The target was a response regulatory domain-containing protein from Thauera.

Target sequence, possibly a single domain of the protein: MVEAGALSGWKTAGGHRRIWQDSVDALLARGRTHGGTLRVLIVEDDKLLQTLYRETFSTWPIPLELNIVNHGLDALVELGREQPDLLITDLRMPGVDGFEMIRRLHANPLSSRTSIVVVSALSAQEIAARGPLPKDVTVYRKPIPFHELHGYIQALSAQRRRTHDGA

Starting binder, a nanobody numbered sequentially along its chain: QVQLVESGGGLVQAGGSLRLSCAASGITFSDALLAWYRQDPGKQRALVARILTNGKALYDDSVKGRFTISRDNAKNTVHLQMNSLKPEDTAVYYCNAIDINESKEYWGQGTQVTVSS

A model of the two together, with the target as the first chain:
């Protein structure tokens, strides 16, 4: 057991030992922040659709960490910092060709555990005309199909919990 | 066609109360995010209160504890109970609905609220 004095004694002049212990505890807490919470990165520049994502997802009883970015370049920055469990993206966005972004991410072994979902106004024929997307990329049509997304995210969450449990 | 019609605005003395109502046609409120916005002259509309599909309500800090947003999905209405009104609450208030299934936003015509000292 961490001594009660270690935590409650942070304010004392003899706090150097406590500071080291606090640093260890912070590292352990950081290592636990991703266990059970699904990290979702959304690329969407339309403010109305951003509101829909935030507020609809907040009604679901699934622990989610939601990050919404306006531009494909911002998405690439975020993917380089921390790998999300799920990327939801449009194919048409400012700054980056969404097809190119998805192909680069799918080909990158460092992004191999990120699931990719496309939500786009483009038809299946328009998408096919740009060349095939990888087969494991799920494609939905706009308007955003929140019922289908809910089921997808529930299944992904359950799958990631089984992997975490390792039992 | 979606129509949102506000009612219940008017002139009231400071400390008084008003109840704003918004009735809808052409949209099912049970599938909508609902809100009240206010607009001051020369400014953009600002969120006052929002109510989610699960009944959770969010409020601007300036109105917390004084205003209550509620929804009646059976009657397809949303309400804003405005208590302890202050002159600073004077504005045009707008009903707002976002249809989740269509990803479309709709606005009422607005109702004037005037709070006199």

All structures and binding outcomes described here were computed, and none was measured.

The first variant put isoleucine in place of the binder's Leu58, a CDR2 residue that grazed target Glu55, and serine in place of Asp99, a CDR3 residue with no lasting target contact. With both mutations, the predicted result was an improvement in binding, and this became the working design. Ile58 still only grazed Glu55 and Ser99 stayed clear of the target, so the contacts neither explained the gain nor showed which mutation supplied it.

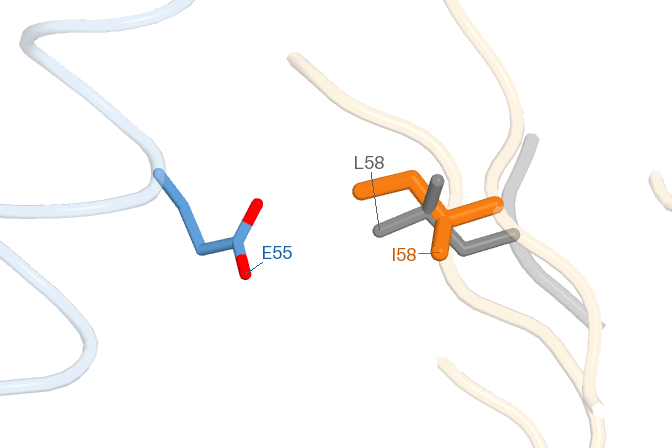
Isoleucine in place of Leu58 near target Glu55, with the old side chain gray, the new one orange and the target's residues blue. Throughout, dashed lines are the polar contacts of just the one model drawn; some don't hold up in repeat predictions, and the text doesn't count them.

In CDR1, the binder's Leu33 rested against target Leu52 and Glu55, while in CDR3 its Ile100 lay against target Phe146. Isoleucine in place of Leu33 and lysine in place of Ile100 yielded a binder predicted to grip less firmly than the working design. Ile33 kept only Glu55, Lys100 lay along target Leu52, Thr56 and Phe146, and the binder's Arg50 gained a salt bridge to Glu55. Lost packing at position 33 or a charge on a largely hydrophobic patch could have been responsible.

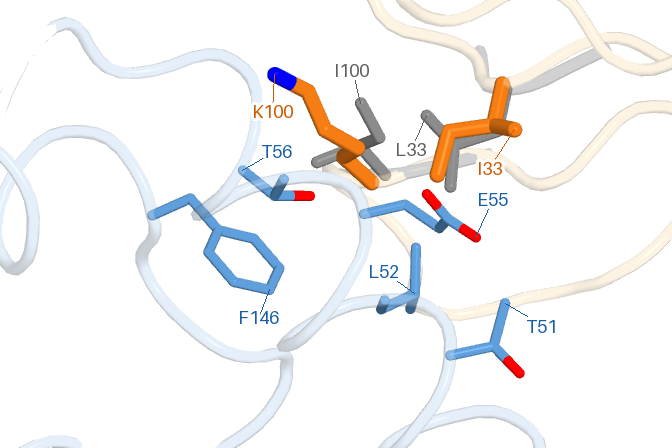
Lysine in place of Ile100 and isoleucine in place of Leu33, with target Thr51, Leu52, Glu55, Thr56 and Phe146.

One variant rewrote a stretch of CDR3, with leucine in place of Ile100, serine in place of Asn101 and tryptophan in place of Glu102. Ile100 had leaned on target Phe146, and the other two had brushed target Pro143. The prediction was a far worse binder. It could not be placed reliably on the target, so there were no new contacts to read and no single mutation to blame.

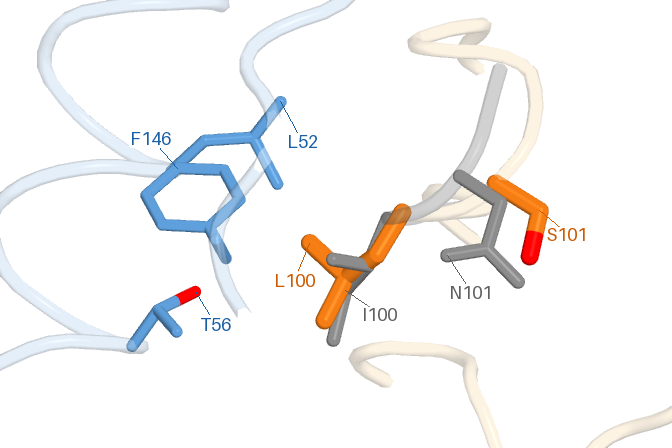
Leucine in place of Ile100 and serine in place of Asn101, laid onto the earlier design's pose beside target Leu52, Thr56 and Phe146.

The binder's Ile98, also in CDR3, sat against target Leu48 and Leu52, and its Ile100 against Phe146. When it took on tyrosine in place of Ile98 and phenylalanine in place of Ile100, the computed result was a large loss of binding. No dependable arrangement of the complex emerged. The two rings together may have been too bulky for a surface that accommodated compact, branched side chains.

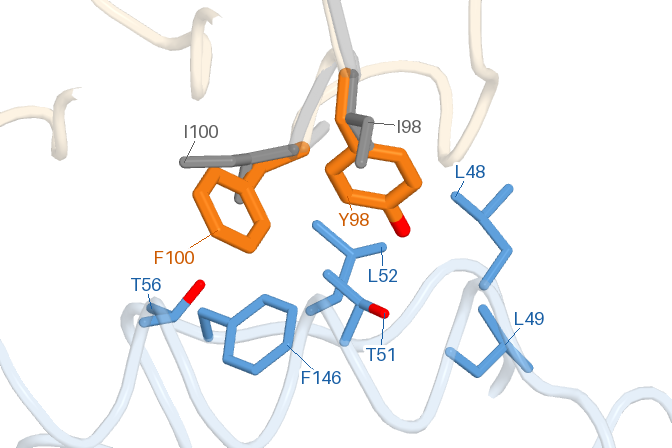
Tyrosine in place of Ile98 and phenylalanine in place of Ile100, laid onto the earlier design's pose near target Leu48, Leu52 and Phe146.

Lys104, in the binder's CDR3, made only glancing contact with target Leu48. Arginine in place of Lys104 yielded a binder expected to grip about as firmly as the working design, and it was not kept. The arginine met Leu48 just as lightly, as might be expected of one long, positive side chain replacing another at the edge of an interface.

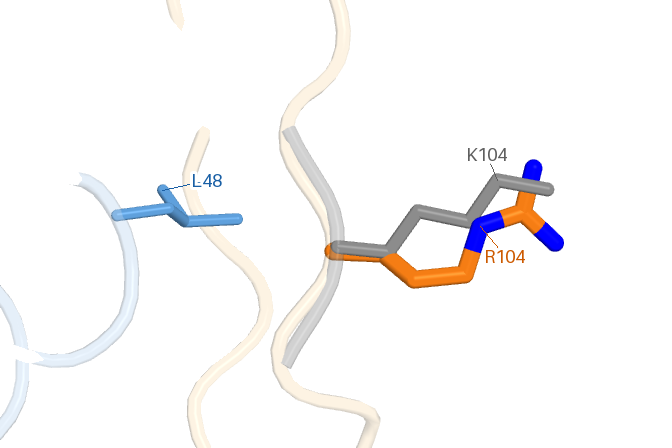
Arginine in place of Lys104, beside target Leu48.

Another variant carried serine in place of Ala32, a CDR1 residue that had no regular contact with the target. The prediction was essentially no change in binding, and the alanine stayed. Ser32 did not reach the target either, so its hydroxyl presumably had nothing there to engage.

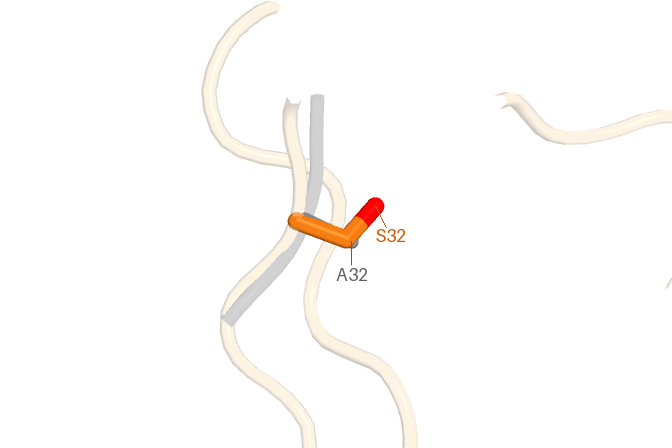
Serine in place of Ala32, with no target residue close enough to be drawn.

In CDR2, the binder's Asn54 rested on target Thr59. With aspartate in place of Asn54, the modelled result was a large loss of binding. Asp54 still sat against Thr59, so the contacts alone did not account for it. The two side chains are nearly the same shape, which suggested a chemical cause: aspartate lacks the amide's hydrogen-bond donor and brings a negative charge toward a helix that already carries Glu55.

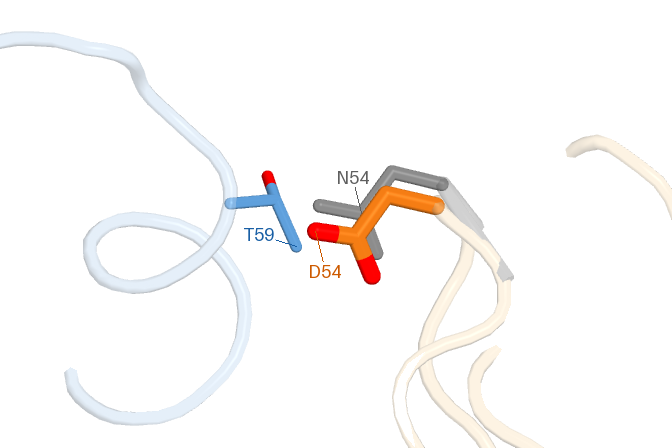
Aspartate in place of Asn54, beside target Thr59.

Valine in place of Ile98 shortened the binder side chain that met target Leu48 and Leu52, while leucine in place of Glu102 removed a charge that skimmed target Pro143. The pair yielded a binder predicted to grip far less firmly than the working design. Both new residues kept the old partners, and the binder's Arg50 gained a salt bridge to target Glu55. A looser fit from the smaller valine was plausible, but so was some role for the glutamate that the contacts did not reveal.

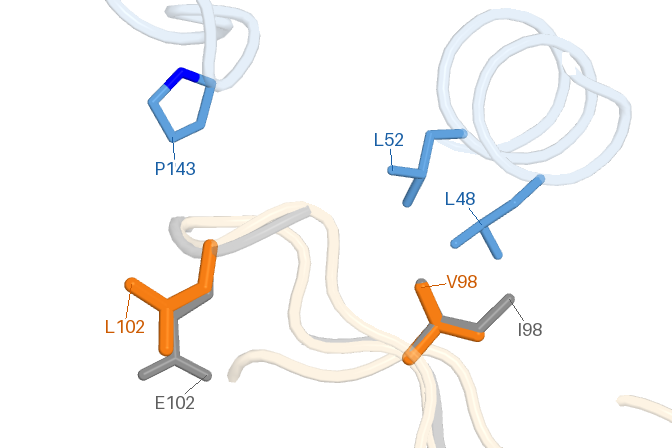
Valine in place of Ile98 and leucine in place of Glu102, with the old binder laid onto the new pose near target Leu48, Leu52 and Pro143.

Valine in place of Ile98 was also combined with glycine in place of Ile100 and glutamine in place of Glu102. The original residues had touched the target at Leu48 and Leu52, at Phe146 and, faintly, at Pro143, respectively. The computed outcome was a far worse binder. The nanobody moved to a different pose, in which Val98 grazed target Leu73, Gly100 grazed Leu73 and Gly95, and Gln102 had no consistent partner. Stripping so much hydrophobic bulk from CDR3 probably left too little to hold the original site.

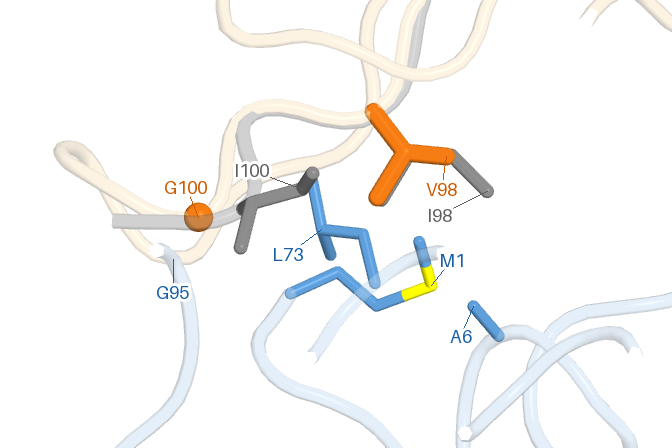
Glycine in place of Ile100 and valine in place of Ile98, with the old binder laid onto the new pose near target Leu73 and Gly95.

The binder's Asn54 lay against target Thr59, and its Glu102 just reached target Pro143. With alanine in place of Asn54 and aspartate in place of Glu102, the expected result was a large loss of binding. The modelling gave no trustworthy pose. Losing the asparagine's amide again coincided with a loss, but so had every replacement of Glu102, and this variant could not separate the two.

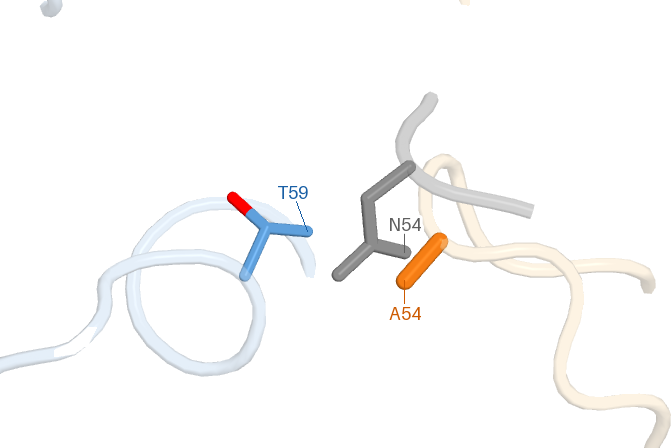
Alanine in place of Asn54, beside target Thr59.

Tyrosine in place of Leu33 put an aromatic ring where the binder had met target Leu52 and Glu55. It yielded a binder predicted to grip less firmly than the working design. Tyr33 kept both partners, added target Thr56 and hydrogen-bonded to that residue's side chain and backbone, while the binder's Arg50 lost its packing against Glu55. The new bonds may not have repaid the cost of burying a hydroxyl and disturbing the arginine.

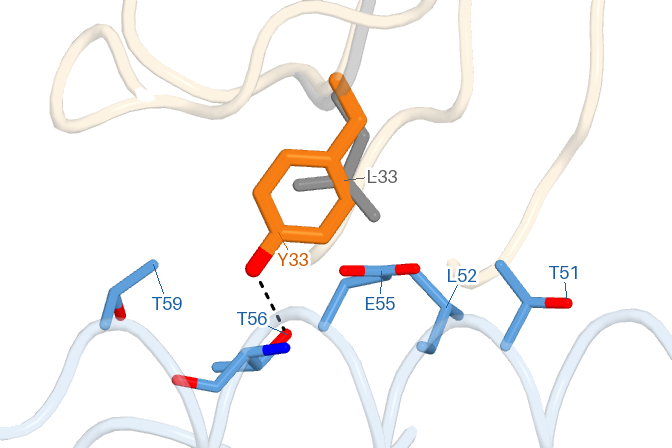
Tyrosine in place of Leu33, with target Thr51, Leu52, Glu55, Thr56 and Thr59.

A further variant had serine in place of Arg50 and valine in place of Thr53 in CDR2, with arginine in place of Ser103 in CDR3. Arg50 had rested against target Glu55, Thr53 had brushed Thr59, and Ser103 had lightly touched Leu48, Leu49, Leu52, Pro143 and Ile144. The prediction was a far worse binder. Its position on the target was uncertain, so any reason was conjecture: Glu55 had lost a positive neighbour, and a large charged residue may not have fitted the hydrophobic hollow around position 103.

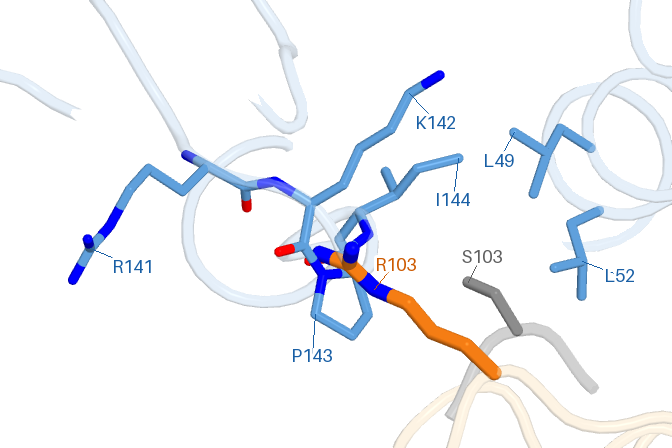
Arginine in place of Ser103, laid onto the earlier design's pose near target Leu49, Leu52, Pro143 and Ile144.

The binder's Leu33, still against target Leu52 and Glu55, was the sole site changed in another variant. With phenylalanine in place of Leu33, the predicted result was an improvement in binding, and this became the working design. Phe33 kept both partners and extended to target Thr56, as tyrosine had, but without the hydrogen bonds or the loss of the Arg50 contact. Since the two differ only by a hydroxyl, the site appeared to favor a plain nonpolar ring.

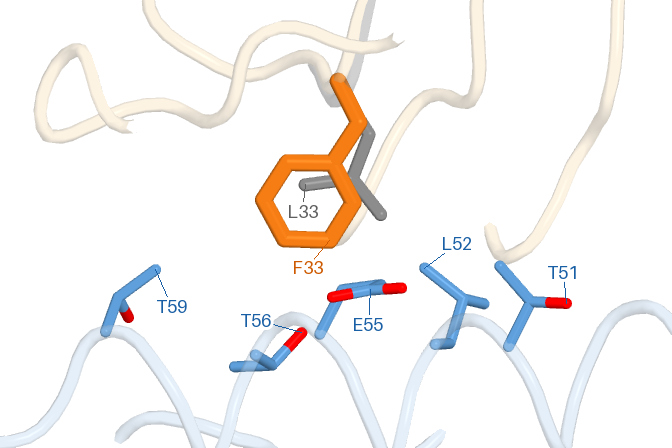
Phenylalanine in place of Leu33, with target Thr51, Leu52, Glu55, Thr56 and Thr59.

Serine in place of Asn101 was then tested alone, at a binder position that only skimmed target Pro143. It yielded a binder computed to grip about as firmly as the working design, and it was set aside. Ser101 touched Pro143 just as faintly. This tolerance suggested that the earlier loss with Leu100, Ser101 and Trp102 had come from the leucine, the tryptophan or both.

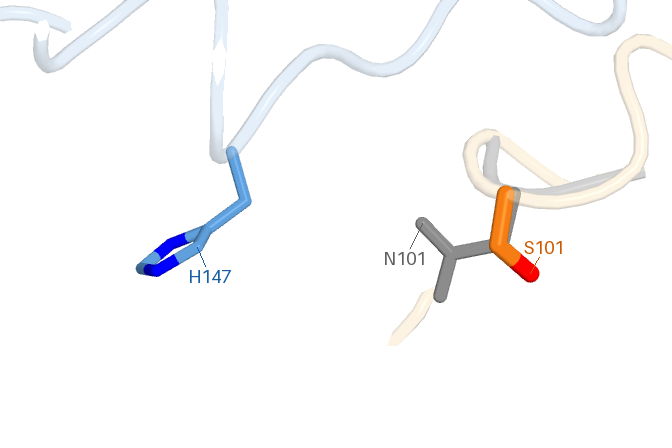
Serine in place of Asn101, near target His147.

The next variant combined isoleucine in place of Phe33, aspartate in place of Asn54 and glutamine in place of Ser103. On the target, Phe33 had covered Leu52, Glu55 and Thr56, Asn54 had met Thr59, and Ser103 had grazed Leu48, Leu49, Leu52, Pro143 and Ile144. The prediction was a worse binder. Ile33 retained only Glu55, Asp54 stayed on Thr59, and the binder's Arg50 gained a salt bridge to Glu55. Gln103 settled against target Leu52, Pro143 and Ile144 and hydrogen-bonded to the Ile144 backbone. Any benefit from the glutamine may have been masked by its companions, both of which had appeared in earlier losses.

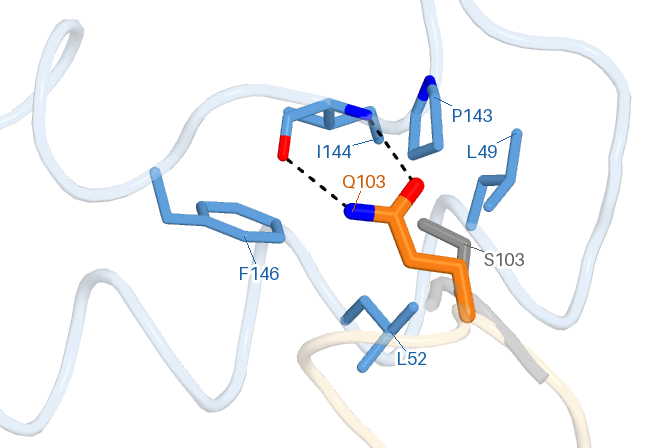
Glutamine in place of Ser103, with target Leu49, Leu52, Pro143, Ile144 and Phe146.

In the working design, Ile100 now lay against both Leu52 and Phe146 of the target, and Asn101 brushed Pro143. With valine in place of Ile100 and serine in place of Asn101, the modelled result was no appreciable change in binding, and the working design stood. Both new residues kept the same partners. Valine shares isoleucine's branched, nonpolar character, which seemed to be enough here.

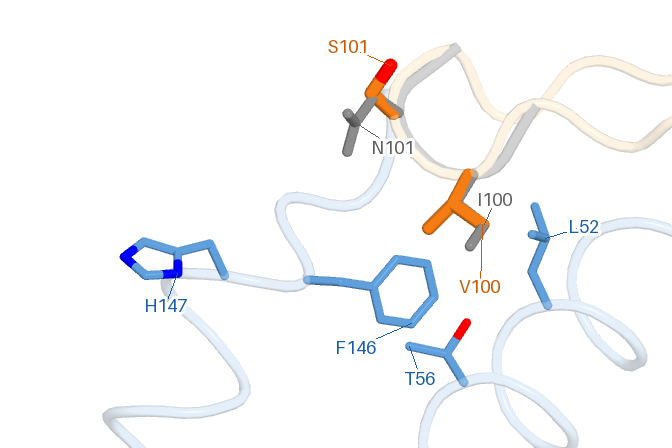
Valine in place of Ile100 and serine in place of Asn101, with target Leu52, Thr56, Phe146 and His147.

Serine in place of Ala32, which stood clear of the target, was paired with serine in place of Asn101, which grazed target Pro143. This yielded a binder expected to grip about as firmly as the working design, and it was not adopted. Ser32 found no partner and Ser101 kept the light touch on Pro143, consistent with both positions being peripheral.

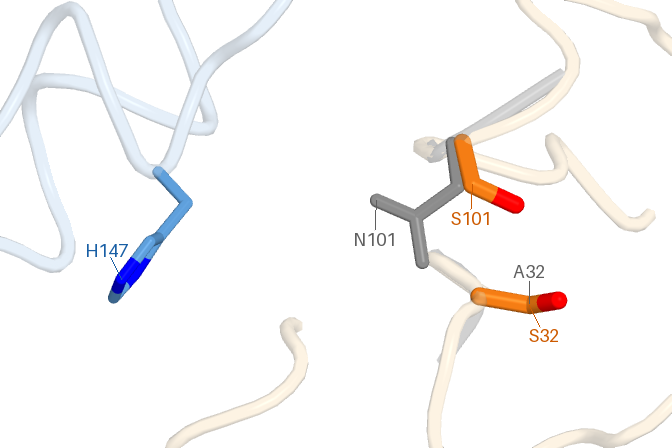
Serine in place of both Asn101 and Ala32, with target His147.

Isoleucine in place of Thr28, a CDR1 residue with no persistent target contact, was combined with valine in place of Ile100 and serine in place of Asn101. Ile100 had rested on target Leu52 and Phe146, and Asn101 had skimmed Pro143. The prediction was a better binder, and it became the working design. Val100 and Ser101 kept those contacts, and Ile28 remained off the target. Because the two CDR3 mutations alone had made no clear difference, the gain pointed to Ile28, at least in their company. The contacts did not explain it, though an effect on the shape of CDR1 was possible.

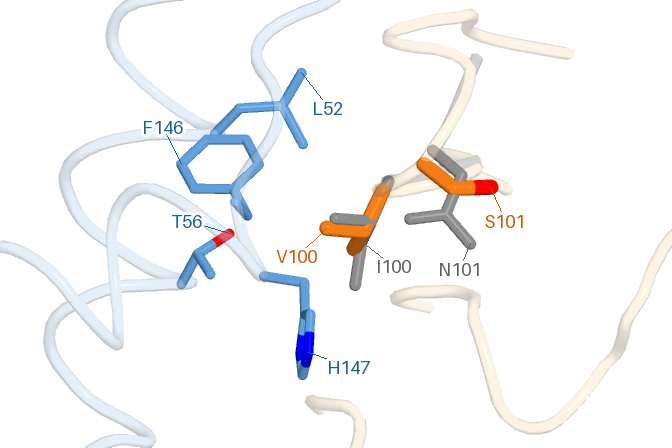
Valine in place of Ile100 and serine in place of Asn101, with target Leu52, Thr56, Phe146 and His147.

That variant was the best overall, with a confidently modelled interface and far better predicted binding than the starting nanobody. It carried Ile28, Phe33, Ile58, Ser99, Val100 and Ser101 as its mutations.

Final sequence: QVQLVESGGGLVQAGGSLRLSCAASGIIFSDAFLAWYRQDPGKQRALVARILTNGKAIYDDSVKGRFTISRDNAKNTVHLQMNSLKPEDTAVYYCNAISVSESKEYWGQGTQVTVSS

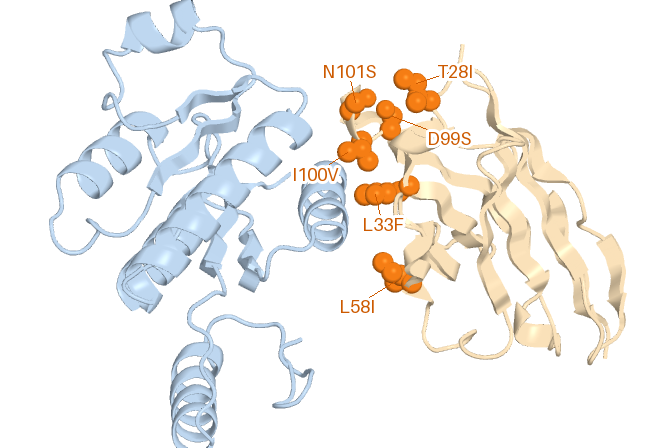
The whole final complex, with the target pale blue, the binder pale orange and the side chains that differ from the start as orange spheres.

The predictions favored a binder that covered the target's helical face from Leu48 to Thr59, along with nearby Phe146, largely through nonpolar packing. In the final model, the binder's Ile98 met target Leu48 and Leu52, its Val100 met Leu52 and Phe146, and its Glu105 rested on Leu48. Branched aliphatic residues suited this part of CDR3: isoleucine at 98, and isoleucine or valine at 100. Binder position 33, against target Glu55 and Thr56, did best with phenylalanine. In CDR2, the binder's own Leu52 lay against target Glu55 and Thr59, and position 54, also on Thr59, favored neutral asparagine. Binder positions 32, 101 and 104 tolerated conservative changes.

The clearest things to avoid, by the same predictions, were aspartate at binder position 54 and tyrosine at 33. Isoleucine at 33, aromatic rings at 98 and 100, lysine or glycine at 100, valine at 98, and replacements of Arg50 or Glu102 also accompanied predicted losses, though always alongside other mutations. Added polar contacts were a poor guide, since the variants that gained hydrogen bonds or the salt bridge to target Glu55 were all predicted to bind less well than the working design.